The target, a bacterial KH domain-containing protein: MESETNLDLTGDIRSLIEPLVSKPEAVLIRRMDKPEHLGRKEQNYLILCEKDDLGKLIGRHGVISDSLRTILNVSVKNMRKKVHLRFESFEEFNGSK

The starting binder, a 118-residue nanobody: EVQLQASGGGLVQPGGSLRLSCAASGIVSDINRMSWYRQAPGKQREVVATIQNKEDPIYQDSVEGRFTISRDMAKNTVYLQMNSLKPEDTAVYFCNAADGKDPPQHYWGQGTQVTVSS

The two are predicted to dock like this:
């Protein structure tokens, strides 16, 4: 019985993102937190997608990405967690994890 | 034009290992990203591993620590070493190559079946 497990929002993030993109099969979502830090308040996710889809996920003036952050953070408020989303295209993501 | 030839699938017991290979031929100098995708029965195809110009691989969380993507630059071949296989890894695996155009041109290999069953 697991009453305290590390939060994993990858599936929830994917469900929110897939309807917004043209190539959902190319969306890669990775938890960026080090394994020893998974229990901390701050939860960091990287979302990689095709370049043409990045604009759809960010939206004009960041309105889409801000809405995604809001939805996810409402969902984890009662667990006292804070979710951070970093959006990148494969073409722009070079050399760092 | 790039052609991709994938191989190495098969039937394996849980906990077993397989190594997939994907050889690229044709005009390969413009390829800057190679990836493995998989499609399980009744599910959408999804990227599981990718390797880019700096050769730092990126993995879907569900396979990180178990799968390793690598390239042999001399053979223009990408590999996927799959260890600690689970029944949920059962899928048709496809290799993909992308060039540096805007938008990128994608090339797909034929799928290779991986079945993990006790």
């Amino acid at each position: 019985m697991e009453s305290e497990t590390n939060l994993d929002l990858t599936g929830d993030i994917r469900s929110l993102i897939e309807p917004l993109v043209s190539k959902p099969e190319a969306v890669l979502i990775r938890r960026m937190d080090k394994p020893e830090h998974l229990g901390r308040k701050e939860q960091n996710y990287l979302i990689l997608c095709e370049k043409d889809d990045l604009g759809k996920l960010i939206g004009r003036h960041g309105v889409i990405s801000d809405s995604l952050r809001t939805i996810l953070n409402v969902s984890v408020k009662n667990m006292r967690k804070k979710v951070h989303l970093r959006f990148e295209s494969f073409e722009e993501f070079n050399g760092s994890k | 034009e790039v052609q991709l030839q994938a191989s190495g699938g098969g039937l394996v017991q849980p906990g077993g290992s397989l190594r997939l290979s994907c050889a690229a031929s044709g005009i390969v100098s413009d390829i800057n990203r190679m990836s493995w995708y998989r499609q399980a029965p009744g599910k959408q195809r999804e990227v599981v591993a990718t390797i880019q110009n700096k050769e730092d691989p990126i993995y879907q969380d569900s396979v990180e620590g178990r799968f390793t993507i690598s390239r042999d630059m001399a053979k223009n071949t990408v590999y996927l070493q799959m260890n600690s296989l689970k029944p949920e890894d059962t899928a048709v695996y496809f290799c993909n190559a992308a060039d540096g155009k805007d938008p990128p041109q994608h090339y797909w290999g034929q799928g290779t079946q991986v079945t993990v069953s006790s």

Residues are numbered sequentially along each chain, without an antibody numbering scheme. Every structure here is a model, and every outcome is a prediction drawn from it, with nothing measured.

The site spans target strands (L28 to R31, L46, L48), loops (including K23 to V27, E50 and F93 to S96) and helical residues such as K51, F90 and E91. In the starting complex, the nanobody's CDR1 meets target E50, F90 and E91, its CDR2 lies against target L28, L48, F90 and F93, and its CDR3 reaches target E50, K51 and E91. The framework joins in around target E25 and R30. Mutations always refer to the binder.

## Mutant 1: D56E

D56E, in CDR2, is predicted to be harmless. The aspartate only grazes target G95, and the longer glutamate finds no steady partner, so little appears to be lost or gained. The starting design stays.

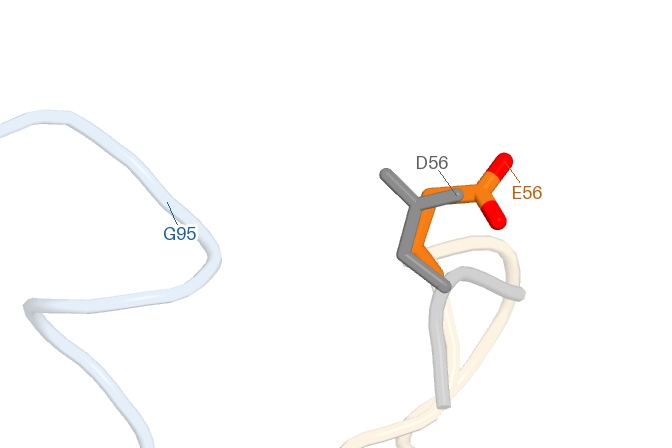
D56E near target G95, with the old side chain in gray, the new one in orange and target residues in blue. In every panel, a dashed line is a polar contact in that particular model; some don't hold up in repeat predictions, and the text doesn't count them.

## Mutant 2: P57V+P104T

With P57V+P104T, predicted binding is far weaker. CDR2's P57 has no steady target contact, while CDR3's P104 rests on target E91. The mutant cannot be placed confidently on the target. Proline restricts the backbone, so either replacement might loosen a loop, but the pair cannot tell us which.

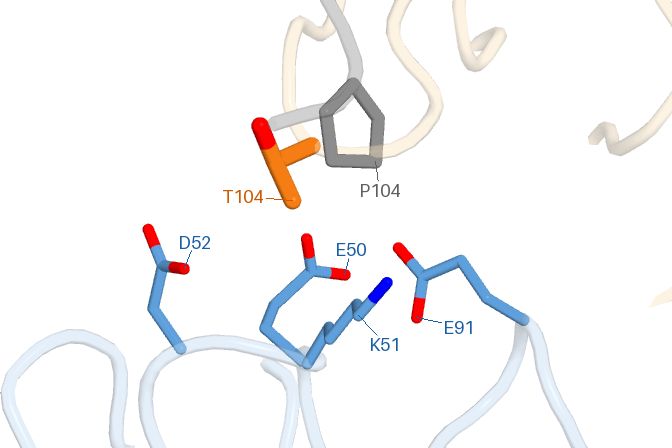
P104T overlaid on the earlier pose, with target E50, K51, D52 and E91.

## Mutant 3: R33W

R33W, in CDR1, comes out far behind in the prediction. The arginine forms salt bridges with target E50 and E91 and lies against target F90; with tryptophan, no reliable pose emerges. A bulky, neutral ring probably cannot replace a flexible, positive side chain between acidic and aromatic neighbors.

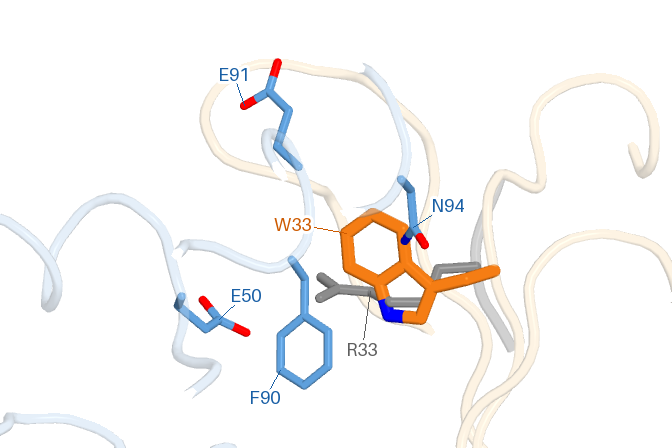
R33W beside target E50, F90, E91 and N94.

## Mutant 4: V28T+H106Y

Predicted affinity increases with V28T+H106Y. Binder position 28, in CDR1, has no steady target contact before or after. In CDR3, H106 hydrogen-bonds to target E50, and tyrosine keeps that bond while also packing against the glutamate. The added packing is a plausible cause, though neither mutation is tested alone. This becomes the best design so far.

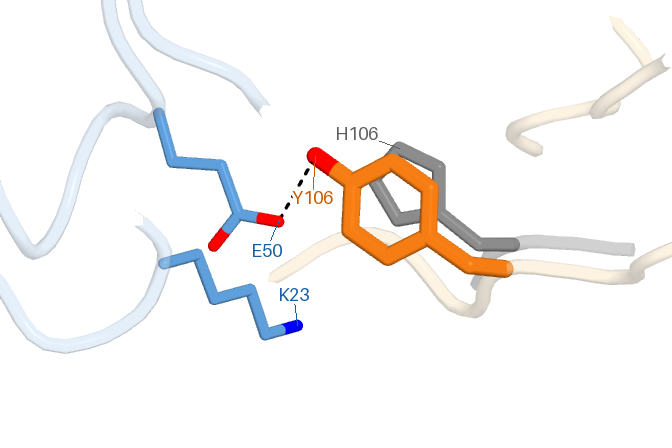
H106Y beside target K23 and E50.

## Mutant 5: D56E

On the new background, D56E leaves predicted binding about the same. Here the aspartate brushes target N94, and glutamate again makes no lasting contact. Lengthening this peripheral acid seems to do little by itself, and the mutation is not kept.

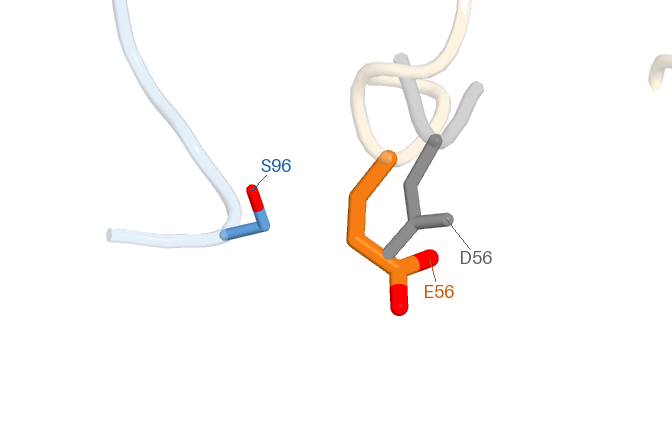
D56E near target S96.

## Mutant 6: I58P+Y59E

I58P+Y59E, in CDR2, is predicted to be very harmful. I58 nestles among target L28, R30, L48 and F93, while Y59 only skims target L28 and R30. The mutant has no dependable pose. Proline may fill the largely hydrophobic patch poorly and distort the backbone, though the new charge next door could also contribute.

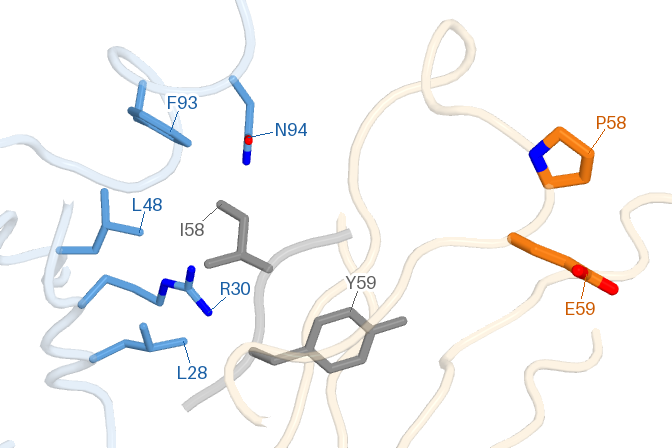
I58P+Y59E overlaid on the earlier pose, with target L28, R30, L48, F93 and N94.

## Mutant 7: E55L+Y106F

Predicted affinity decreases sharply with E55L+Y106F. CDR2's E55 has no steady target partner, whereas Y106 packs and hydrogen-bonds with target E50. No trustworthy pose remains. Phenylalanine lacks the hydroxyl for that bond, but swapping an acid for a greasy leucine might instead upset CDR2.

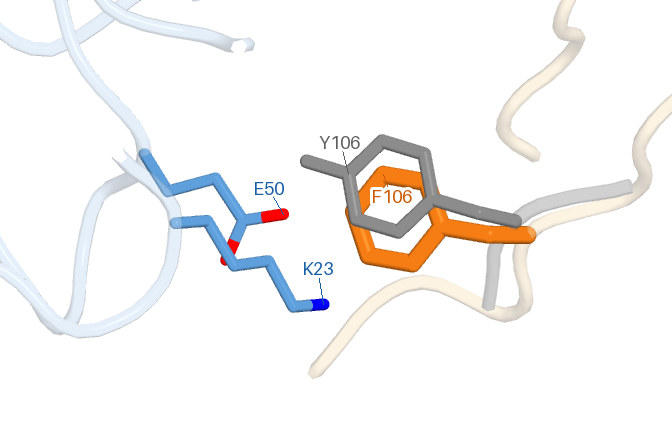
Y106F overlaid on the earlier pose, with target K23 and E50.

## Mutant 8: R33F+Q52W

R33F+Q52W is predicted to weaken binding greatly. In the best design so far, R33 lies on target F90 and pairs with target E91, and CDR2's Q52 hydrogen-bonds to the backbone of target F90. The mutant's placement is uncertain. Its rings remove the positive charge and the amide, and may also crowd this corner.

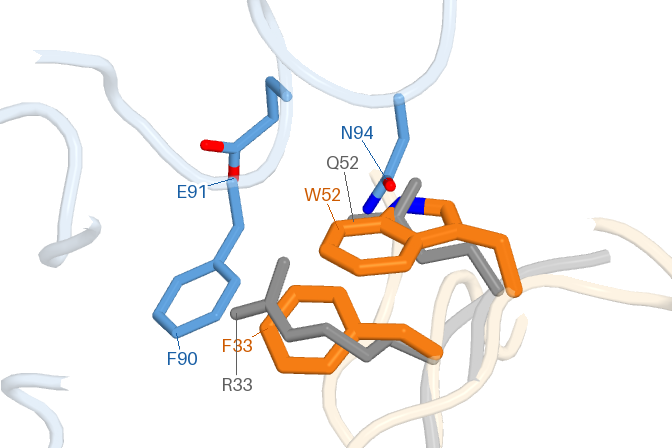
R33F+Q52W overlaid on the earlier pose, with target F90, E91 and N94.

## Mutant 9: I58D

For I58D, predicted binding is much weaker. The isoleucine's packing against target L28, R30, L48 and F93 gives way to a complex that cannot be modeled with confidence. This single mutation isolates the position. Burying a carboxylate among leucines and a phenylalanine is probably too costly, even with target R30 nearby.

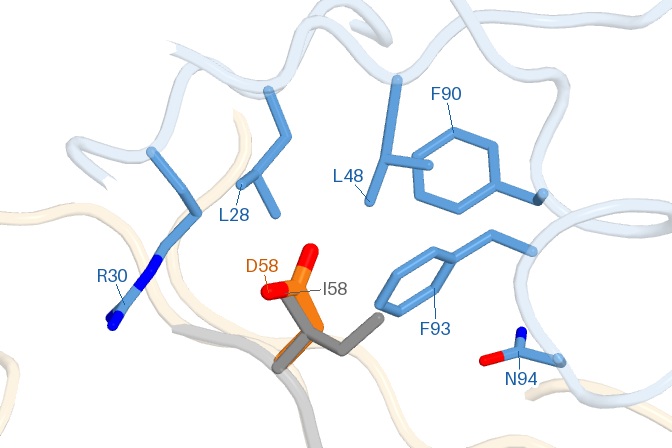
I58D overlaid on the earlier pose, with target L28, R30, L48, F90, F93 and N94.

## Mutant 10: D56E+Y59N

D56E+Y59N comes out far ahead in the prediction and becomes the best design so far. Where D56 brushed target N94, E56 now packs against target G95. N59, like the tyrosine, only skims target L28 and R30. Framework residues D61 and E64 gain packing on target T10 and R30 respectively, while binder R33 loses its salt bridge to target E91.

Since D56E alone made no difference, the gain probably needs Y59N, by itself or in combination. The smaller residue may let the neighboring framework settle closer, but its own contacts do not explain the result.

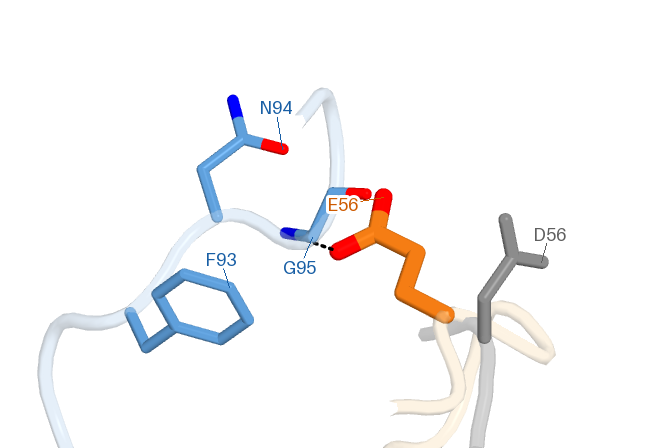
D56E beside target F93, N94 and G95.

## Mutant 11: R33S+N59F

Predicted affinity falls steeply with R33S+N59F, and no convincing pose is found. Serine is probably too short to reproduce R33's packing on target F90. Phenylalanine restores a large ring where N59 lightly touched target L28 and R30, possibly undoing the previous gain. Either could be responsible.

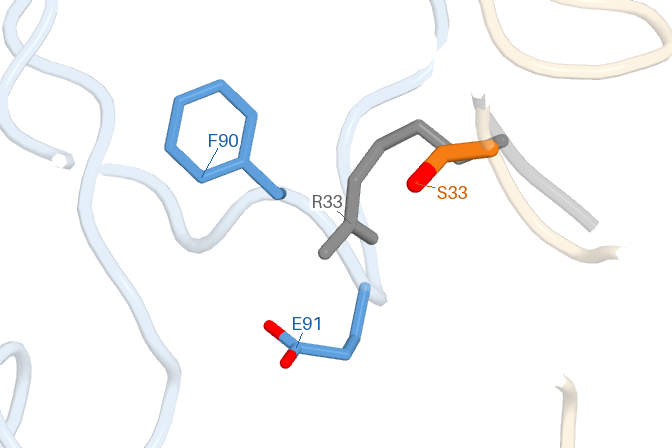
R33S overlaid on the earlier pose, with target F90 and E91.

## Mutant 12: Q52K+E56W

Q52K+E56W, in CDR2, is predicted to be harmful. Q52's bond to the target F90 backbone is replaced by lysine hydrogen bonds to target F93 and S96, with packing on target F93 and N94. Position 56 moves from target G95 to target M32 and F93.

The pose shifts. Binder R33 gains contacts with target F93 and N94, and binder Q44 slides from target P24 to E25, but framework Y37 loses its packing on target E25 and framework R45 loses its salt bridge there. The new loop contacts apparently fail to repay these losses.

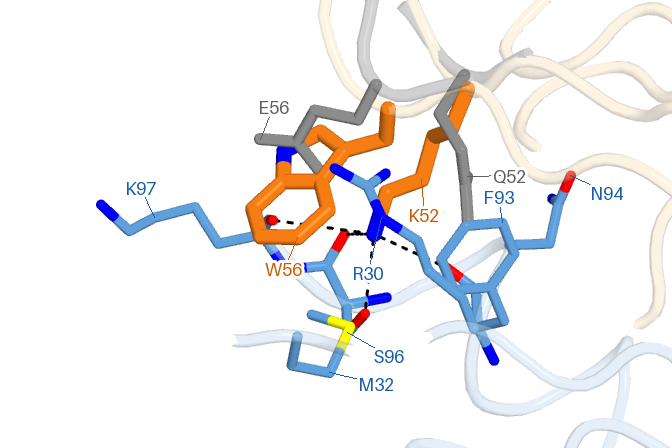
Q52K+E56W with the old binder overlaid on the new pose, near target M32, F93, N94 and S96.

## Mutant 13: E56W+Y106E

E56W+Y106E comes out about level in the prediction and is not kept. Tryptophan extends position 56's packing from target G95 to F93 and N94 as well. E106 trades the tyrosine's contacts with target E50 for a salt bridge to target K23, while sitting close to E50's like charge. Binder D102 loses its salt bridge to target K51. Gains and losses may cancel. Tryptophan is tolerated here, which casts suspicion on Q52K in the previous mutant.

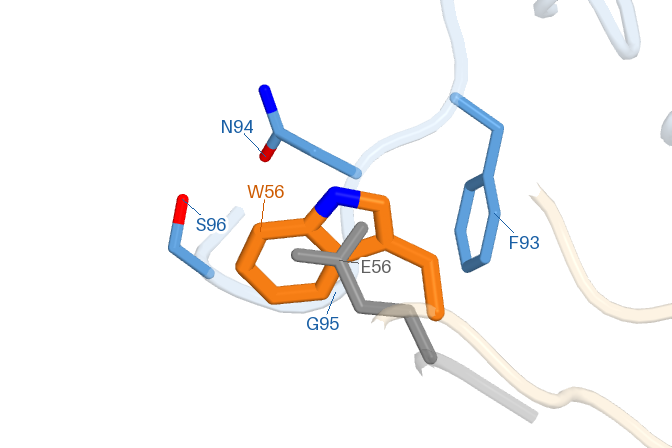
E56W beside target F93, N94, G95 and S96.

## Mutant 14: R33F+T50V

R33F+T50V is predicted to weaken binding severely. Both R33 and CDR2's T50 rest against target F90, and the mutant has no credible pose. Valine resembles threonine in shape but lacks its hydroxyl. Given R33W, the arginine's loss is the likelier cause, although T50V is not tested separately.

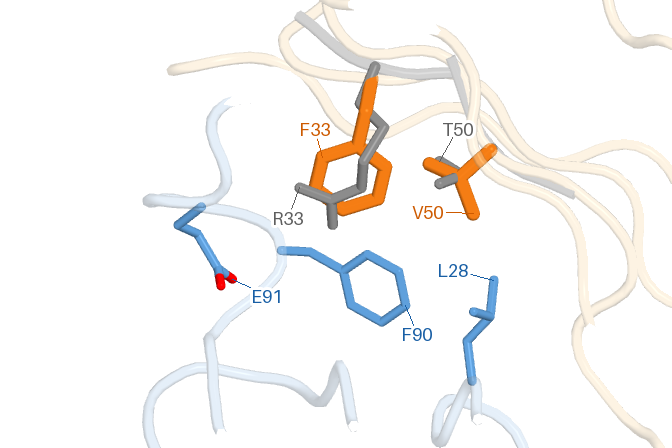
R33F+T50V overlaid on the earlier pose, with target L28, F90 and E91.

## Mutant 15: D102E

Predicted affinity is essentially unchanged by D102E, in CDR3. Both acids form a salt bridge with target K51, whose flexible side chain can presumably accommodate either length. D102 stays.

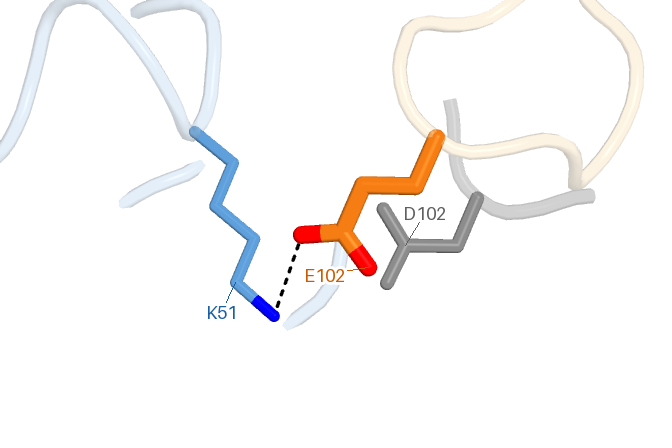
D102E beside target K51.

## Mutant 16: R33L+T50F

With R33L+T50F, predicted binding is far weaker. Both positions leave target F90 as the nanobody adopts a different pose: L33 touches target D12, and F50 lies against target L16, I71, L72 and S75. The mutations probably spoil the original fit, and hydrophobic contacts on another surface do not make up for it.

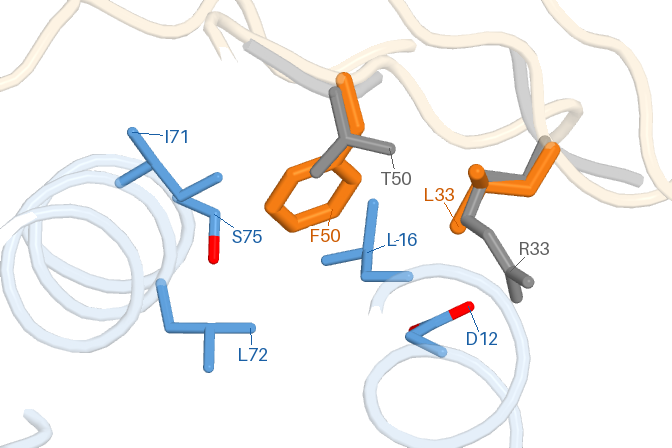
R33L+T50F with the old binder overlaid on the new pose, near target D12, L16, I71, L72 and S75.

## Mutant 17: P104T

P104T is predicted to be harmless and is not carried forward. The proline's packing on target E91 is exchanged for packing on target E50 and a backbone hydrogen bond to target K23. Binder E56 gains contact with target N94, while binder D102 loses its salt bridge to target K51. This apparently even trade points to P57V as the problem in mutant 2, although the background has since changed.

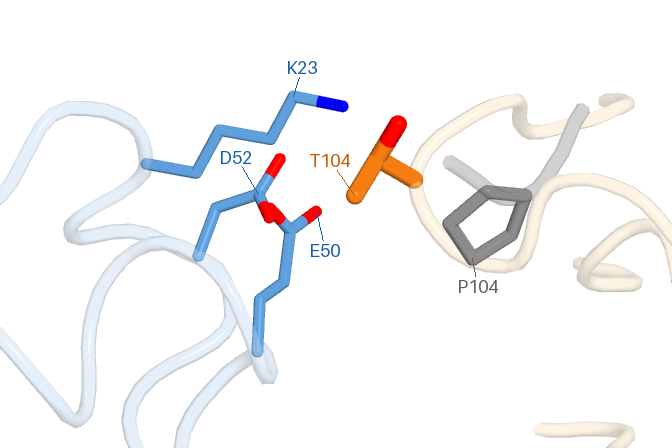
P104T with the old binder overlaid on the new pose, near target K23, E50 and D52.

## Mutant 18: Q52N

Q52N is predicted to strengthen binding and is kept. The shorter amide gives up the hydrogen bond to the target F90 backbone and only grazes target F93. However, binder R33 regains its salt bridge with target E91, and framework Q60 gains hydrogen bonds to the backbone of target V27 and I29. Shortening one side chain may let its neighbors seat better.

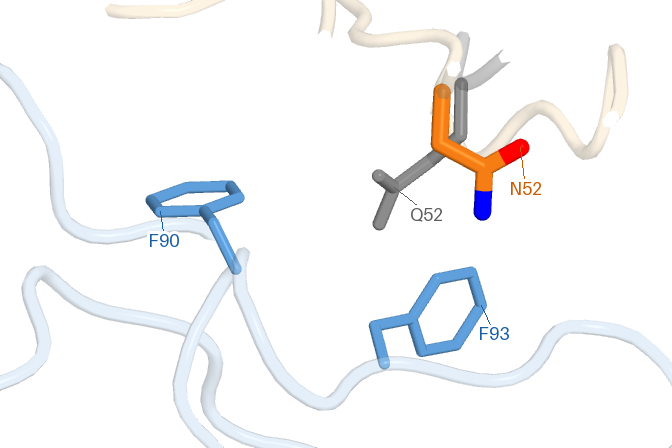
Q52N beside target F90 and F93.

## What the target wants

The best design overall carries V28T+Q52N+D56E+Y59N+H106Y: EVQLQASGGGLVQPGGSLRLSCAASGITSDINRMSWYRQAPGKQREVVATINNKEEPINQDSVEGRFTISRDMAKNTVYLQMNSLKPEDTAVYFCNAADGKDPPQYYWGQGTQVTVSS

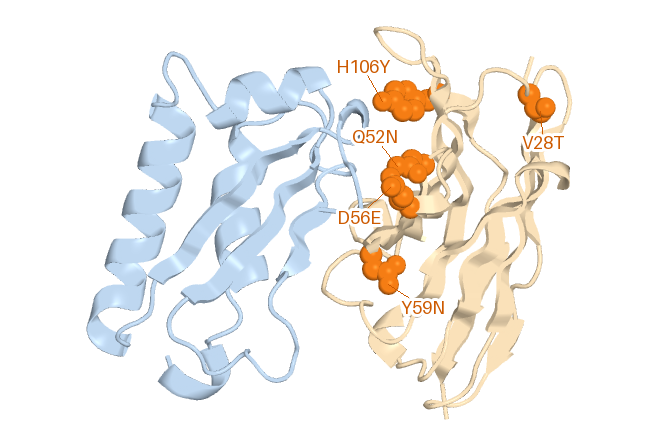
The final complex, with the target in pale blue, the binder in pale orange and the mutated side chains as orange spheres.

Its modeled interface is confident, and its predicted binding is far stronger than the starting design's.

The predictions favor arginine at binder position 33, against target F90 and E91, with T50 alongside. Every mutant replacing that arginine falls far behind, even when the parent lacks the salt bridge, so shape probably matters as well as charge. They also favor the hydrophobic I58 among target L28, L48 and F93, and small amides at binder positions 52 and 59.

In the model, the framework carries much of the interface: Y37, R45 and V47 hold the target loop at E25, while Q60, D61 and E64 line the target stretch from V27 to R31. At the edges, the favored design puts glutamate at 56 against target G95, tyrosine at 106 against target E50, and an acid at 102 facing target K51. These positions and 104 tolerate some variation.

The predictions argue against replacing R33, putting an acid at 58, or disturbing the framework's hold on target E25. Proline at 58, bulky residues at 50 and 52, and losing P57 are also suspect, though each is seen only alongside another mutation.